# Changing a minibinder against an archaeal AbrB/MazE/SpoVT protein

The target was an AbrB/MazE/SpoVT family DNA-binding domain-containing protein from a Candidatus Bathyarchaeota archaeon.

Target sequence: MVNTMDGMTMTINVAKSFLGKNVNLHLKDGSVIVNVRVDKIQKDPSKREIFLKCIPYGQDSFISLPLKRVSWAKMLDINLIQVLDRKSN

Starting minibinder: SQVEVLREAIRLDPNVRILLRRALRAVEAGRQYVELEEGDAVLRIRPYRPSSLPPSEAPFVLTVRNRRTGRTYIFNLASGERLLELIRRALAGQ

The two are predicted to dock like this:
Amino acid sequence: MVNTMDGMTMTINVAKSFLGKNVNLHLKDGSVIVNVRVDKIQKDPSKREIFLKCIPYGQDSFISLPLKRVSWAKMLDINLIQVLDRKSN
Amino acid sequence: SQVEVLREAIRLDPNVRILLRRALRAVEAGRQYVELEEGDAVLRIRPYRPSSLPPSEAPFVLTVRNRRTGRTYIFNLASGERLLELIRRALAGQ
């Protein structure tokens, strides 16, 4: 057993669990990327680096984020969020 | 929730509240590009990309950054209407 928080980056298996899901991405430096859909996980075989390809909500192009920079993600229920947003209007 | 994340940014740095109040006035006045600074806080608003859509329908990006630590909050908004709603709700009760 290793310290999960002391050197942990989100693992590829955990990242796979978010495929097709809307999330807030919490980065290792404390930054937060809010409300993106995790669309693809790409491995760059030349650099042995894994990227998350995410689509920001309401947008039609990818942002690319090295998995090593991601600490954790909070899953969002986009249908519930949309309902609450509409009621607020 | 986006509102909860933006309120957290305000709690961590009260200068963010000052910037959001100023940004709200600018966007309500029709500005599509906003760059403001107060202390270590930096706020930017811009369209996601150039668009023929009315600003109320075009997607926007709101960024709140601490220039000293590099900590950044990025909010992806489907429209200018949603951007205004986010800012107003985050400022409500503050």
């Amino acid at each position: 057993m290793v310290n999960t928080m002391d050197g942990m980056t989100m693992t590829i298996n955990v990242a796979k669990s978010f495929l097709g899901k809307n999330v807030n991405l919490h980065l290792k430096d404390g930054s937060v990327i809010v409300n993106v859909r995790v669309d693809k996980i790409q491995k760059d075989p030349s650099k042995r680096e894994i990227f998350l390809k995410c689509i920001p909500y309401g947008q039609d192009s990818f942002i690319s984020l090295p998995l090593k920079r991601v600490s954790w993600a909070k899953m969002l229920d986009i249908n519930l969020i949309q309902v609450l947003d509409r009621k607020s209007n | 929730s986006q509102v909860e994340v933006l309120r957290e940014a305000i709690r961590l740095d009260p200068n963010v509240r000052i910037l959001l109040r100023r940004a709200l006035r600018a966007v309500e006045a029709g500005r599509q590009y906003v760059e403001l600074e107060e202390g270590d806080a930096v706020l930017r608003i811009r369209p996601y990309r150039p668009s023929s859509l009315p600003p109320s329908e075009a997607p926007f990006v709101l960024t709140v950054r601490n220039r000293r630590t590099g900590r950044t909050y990025i909010f992806n908004l489907a429209s200018g209407e949603r951007l205004l709603e986010l800012i107003r709700r985050a400022l409500a009760g503050q």

All structures and effects on binding described here were computed, not measured in an experiment.

1. Arginine 82, in the binder's third helix, was changed to valine. The arginine only grazed target Asp85. This variant was predicted to bind better than the start and became the template, the design on which further changes were made. Val82 rested against target Leu84 and Asp85, and binder Arg89 also reached Leu84. A compact hydrophobic side chain probably suited that leucine better than a long, charged one.

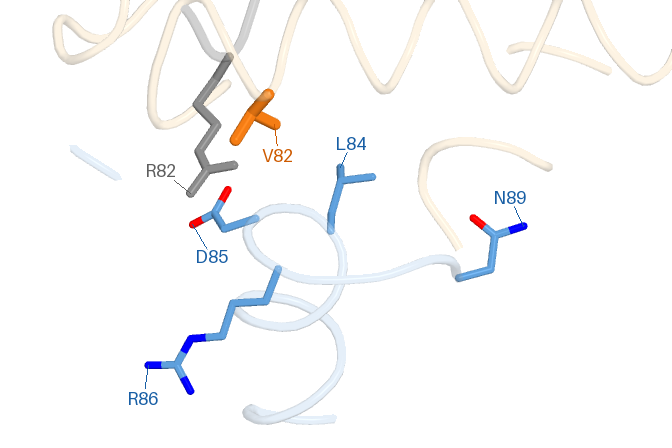
Arginine 82 to valine near target Leu84, Asp85 and Arg86, with the old side chain gray, the new one orange and target residues blue. The close-ups each come from a single predicted structure, whose polar contacts are dashed; the text counts only contacts that most of the models share.

2. Phenylalanine 75, which lay against target Val34 from the binder's fourth strand, was changed to leucine. Predicted binding was greatly reduced, and the template kept its phenylalanine. The variant could not be placed reliably on the target. Leucine is also hydrophobic, so the size and flat shape of the ring may have mattered, either for covering Val34 or for supporting the strand.

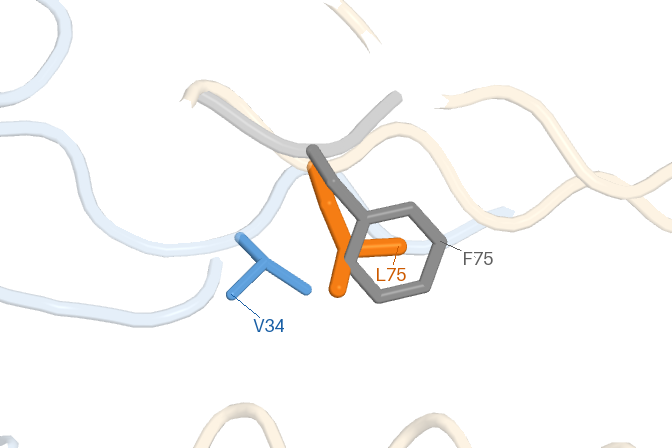
Phenylalanine 75 to leucine, beside target Val34.

3. In the binder's first helix, valine 3, which had no consistent target contact, was changed to serine. The variant scored below the template and was dropped. Serine made no lasting contact either, but binder Arg49 lost its salt bridge to target Asp60, and binder Val82 and Arg89 lost touch with target Leu84. The effect seemed indirect, perhaps a shift in how the helix sat within the binder.

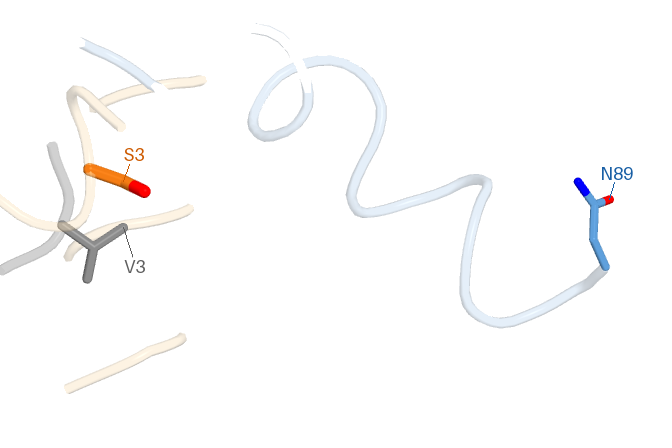
Valine 3 to serine, with target Asn89.

4. Tyrosine 48, in a binder loop, was changed to alanine. The tyrosine leaned on target Gln59 and hydrogen-bonded to target Ser61. Predicted binding improved greatly, making this the new template. Ala48 sat against target Gly58, binder Arg49 traded its salt bridge with target Asp60 for a hydrogen bond to the Gly58 backbone, and binder Asn76 gained contact with target Tyr57. Removing the ring probably let the two loops fit together more comfortably, outweighing the lost interactions.

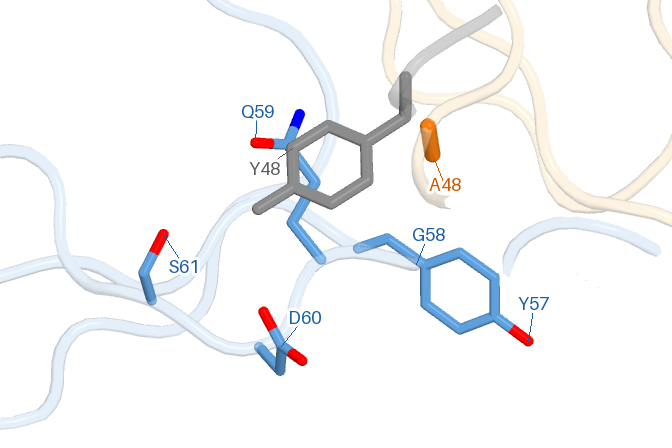
Tyrosine 48 to alanine, along the target loop from Tyr57 to Ser61.

5. Arginine 71, touching target Gly30 from the binder's fourth strand, was changed to glutamate. The change was predicted to be harmful and was not kept. Glutamate still touched Gly30, but binder Ala48 parted from target Gly58, and binder Glu85 from target Leu84. One possible cause was repulsion between the new negative charge and nearby target Asp29.

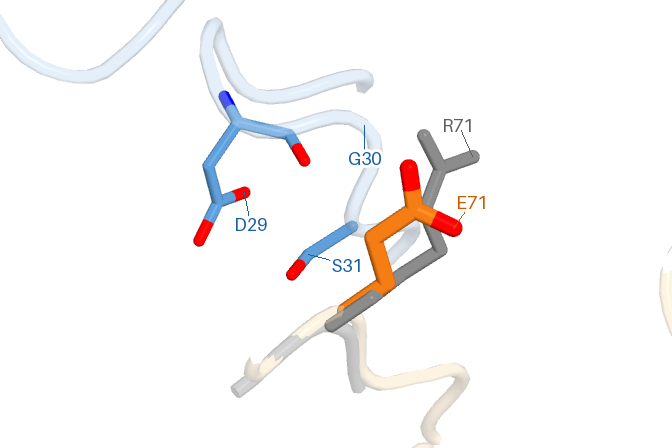
Arginine 71 to glutamate, near target Asp29, Gly30 and Ser31.

6. On the same binder strand, isoleucine 74 was changed to leucine. The isoleucine formed backbone hydrogen bonds with target Val32 and Val34 and rested on Ile33 between them. Predicted binding was essentially unchanged, so the template stood. Leucine kept the hydrogen bonds but lost the Ile33 contact, while binder Gln2 reached target Leu84. Backbone pairing seemed to matter more here than the exact shape of the side chain.

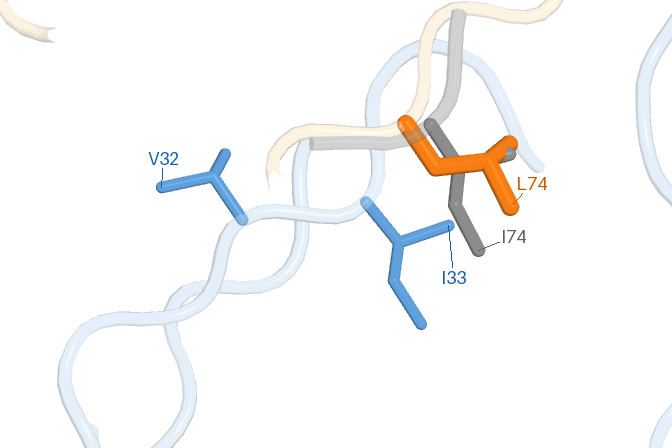
Isoleucine 74 to leucine, opposite target Val32 and Ile33.

7. This variant combined valine 5 to methionine in the binder's first helix with arginine 89 to isoleucine in its third. The valine touched target Val32, and the arginine target Leu84. The pair was expected to reduce affinity sharply and was discarded. Met5 still met Val32, whereas Ile89 had no stable target contact. Losing the arginine's reach or crowding in the longer methionine could have been responsible, but neither change was tried alone.

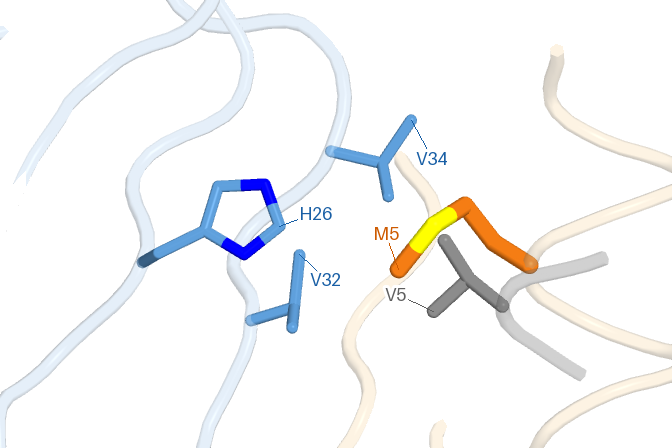
Valine 5 to methionine, near target His26, Val32 and Val34.

8. Threonine 72, in the binder's fourth strand, was changed to glutamine. Its backbone hydrogen-bonded to target Ser31 and to the backbone of target Val32. The change was predicted to be harmless, though it was not carried forward. Glutamine made the same bonds, which probably explained the tolerance, since they did not involve the binder's side chain.

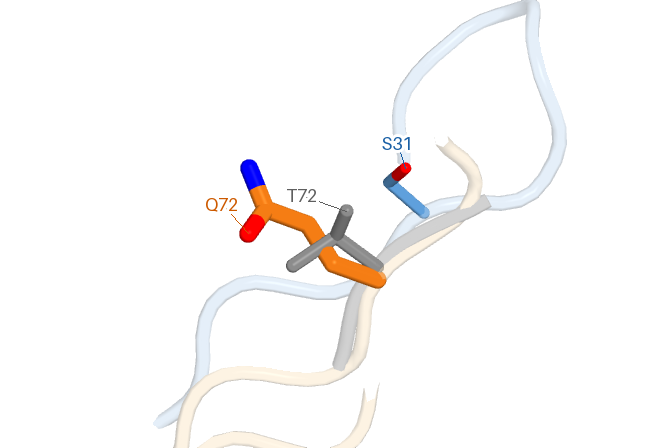
Threonine 72 to glutamine, beside target Ser31.

9. Two binder changes came together: glutamine 2 to tryptophan in the first helix and isoleucine 74 to phenylalanine in the fourth strand. The glutamine touched target Val34, while the isoleucine met target Ile33 and paired with the backbone on either side. The variant scored about level with the template, which was retained. Trp2 spread across target Val34, Asn35, Leu76, Leu80 and Val83, Phe74 preserved the isoleucine's contacts, and binder Glu85 lost target Leu84. A broader footprint thus brought no net predicted gain, although the two changes could have offset each other.

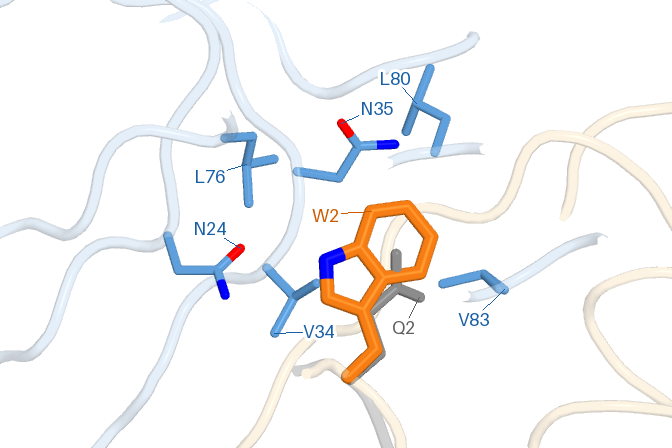
Glutamine 2 to tryptophan, among target Val34, Asn35, Leu76, Leu80 and Val83.

10. Glutamine 2 to glutamate was paired with alanine 48 to tyrosine, restoring the binder's original loop residue. The glutamine had touched target Val34, and the alanine target Gly58. This variant was predicted to bind worse and was set aside. Glu2 contacted target Val34 and Ile81. Tyr48 met target Gln59 and hydrogen-bonded to Asp60, while binder Arg49 lost its bond to the Gly58 backbone. The result fitted the earlier preference for a small residue at 48, though this variant alone could not separate the two changes.

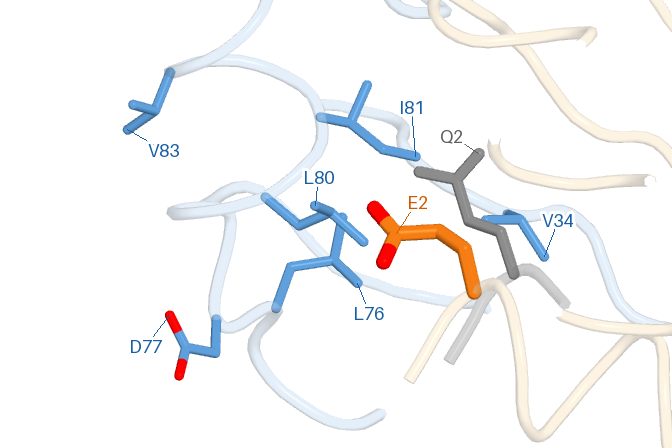
Glutamine 2 to glutamate, near target Val34, Leu80, Ile81 and Val83.

11. Valine 61, in the binder's third strand, only brushed target Gln59 and was changed to tyrosine. The variant scored far below the template, so valine stayed. Tyrosine made the same marginal contact, leaving the drop unexplained by the interface. The large ring may have disturbed the binder's own packing.

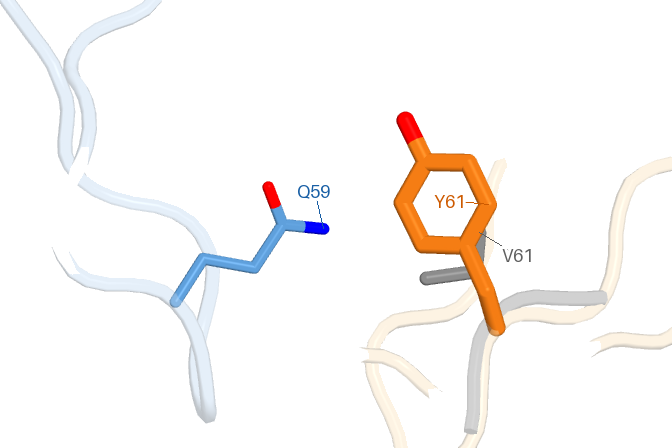
Valine 61 to tyrosine, with target Gln59.

12. Proline 59, a binder loop residue lying against target Gly58, was changed to leucine. Predicted binding was reduced, and the change was left behind. Leucine touched both target Tyr57 and Gly58, but binder Ala48 lost its own contact with Gly58. Proline restricts the backbone and may have held the loop in a shape that matched the target.

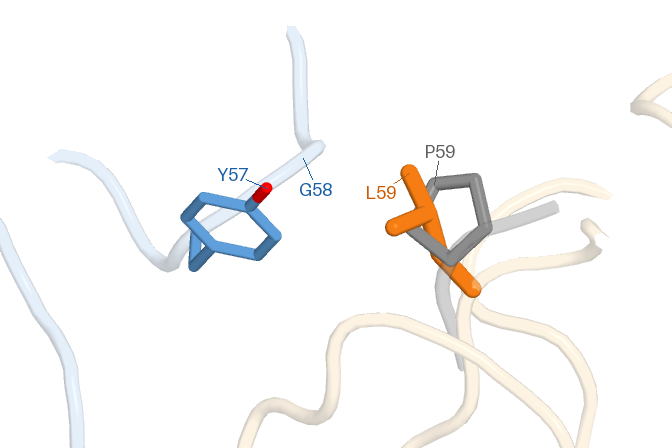
Proline 59 to leucine, beside target Tyr57 and Gly58.

13. Asparagine 76, in the binder's fourth strand, was changed to leucine. The asparagine hydrogen-bonded to the backbone of target Val34 through both its backbone and its side chain, and nestled against target Pro56 and Tyr57. The change was predicted to be very harmful and was rejected. No dependable bound arrangement emerged. Leucine is similar in size but lacks the amide, suggesting that the side-chain hydrogen bond helped anchor the strand.

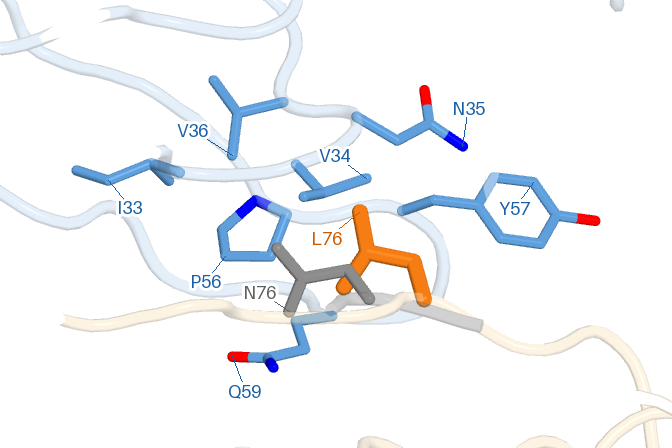
Asparagine 76 to leucine, near target Val34, Asn35, Pro56 and Tyr57.

14. Valine 5 to isoleucine, in the binder's first helix, was combined with arginine 49 to lysine in a loop. The valine touched target Val32, and the arginine hydrogen-bonded to the backbone of target Gly58. Together they were expected to enhance affinity, and the variant became the template. Ile5 stayed on Val32, while Lys49 formed a salt bridge with target Asp60. Binder Gln2 also reached target Leu84, and binder Arg89 hydrogen-bonded to the backbone of target Asp85. Fuller hydrophobic packing, the charge pair or both may have helped.

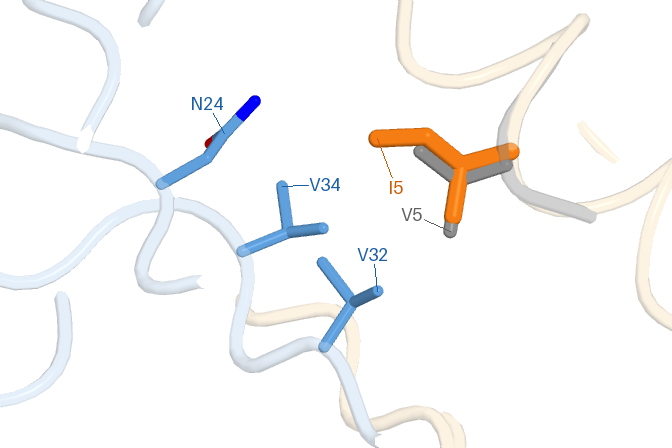
Valine 5 to isoleucine, near target Asn24, Val32 and Val34.

15. Glutamine 2 to glutamate was now tried alone. In this template, the binder's glutamine touched target Val34 and Leu84. Predicted binding was about the same, and glutamine was retained. Glu2 contacted target Val34 and Val83, while binder Arg89 no longer rested on target Leu84 and Arg86. This tolerance pointed to Tyr48 as the likelier cause of the decline in variant 10, although the templates differed.

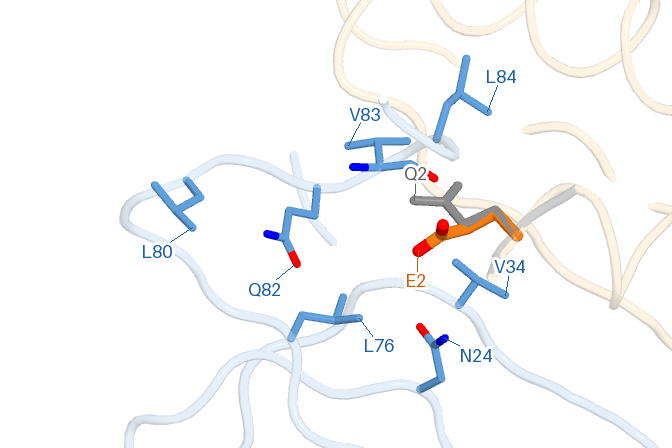
Glutamine 2 to glutamate, near target Val34, Val83 and Leu84.

16. Asparagine 76 to valine, in the binder's fourth strand, came with alanine 78 to tryptophan in the following loop. The asparagine hydrogen-bonded with target Val34 and Asn35 and lay against Asn35, Pro56 and Tyr57; the alanine touched target Tyr57 and Gln82. The variant was predicted to bind far worse, and neither change was kept. Its position on the target was too uncertain to assign contacts. Losing the amide may have been enough, as variant 13 suggested, so the tryptophan's share remained unknown.

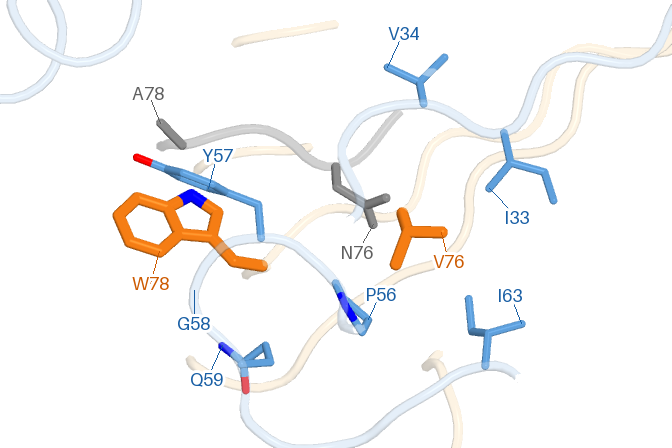
Asparagine 76 to valine and alanine 78 to tryptophan, near target Val34, Pro56 and Tyr57.

17. Glycine 70, in the binder's fourth strand, was changed to arginine. The glycine had only glancing contact with target Asp29 and Ser31. The change was predicted to be neutral and was not adopted. Arginine engaged those residues no more closely, and binder Arg89 lost its packing against target Leu84 and Arg86. No salt bridge formed with Asp29, perhaps because this position lay too far out on the rim.

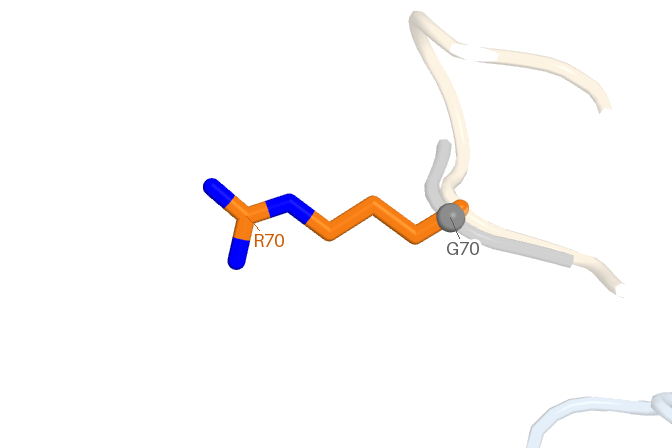
Glycine 70 to arginine, with no target residue close enough to be drawn.

The best design was variant 14, which was predicted to bind far better than the start. It carried valine 5 to isoleucine, tyrosine 48 to alanine, arginine 49 to lysine and arginine 82 to valine.

Final minibinder: SQVEILREAIRLDPNVRILLRRALRAVEAGRQYVELEEGDAVLRIRPAKPSSLPPSEAPFVLTVRNRRTGRTYIFNLASGEVLLELIRRALAGQ

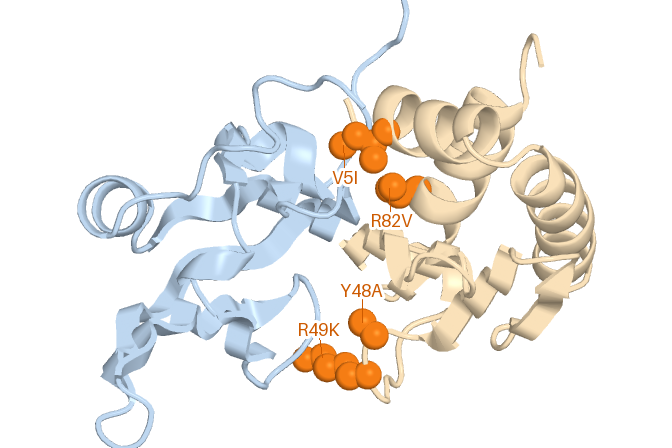
The final complex, with the target pale blue, the binder pale orange and side chains that differ from the start as orange spheres.

The predictions favored a binder whose fourth strand paired with target Ser31 to Asn35 through the backbones of residues 72, 74 and 76. Binder position 72 accepted another polar side chain and 74 other hydrophobic ones, but the aromatic ring of Phe75 and the amide of Asn76 appeared important for holding the interface together.

On one flank, the target loop from Tyr57 to Asp60 was best matched by a small residue at binder position 48 and proline at 59, with Lys49 supplying a complementary charge. Elsewhere, binder Ile5 covered target Val32, and a compact hydrophobic residue at binder position 82 joined Glu85, Leu86 and Arg89 around target Leu84.

Within the binder, the predictions argued against tyrosine at 48 or 61, glutamate at 71, serine at 3, and methionine at 5 combined with isoleucine at 89. They also gave little reason to add bulk simply to touch more of the target: preserving the strand pairing and letting the loops fit together appeared to count for more.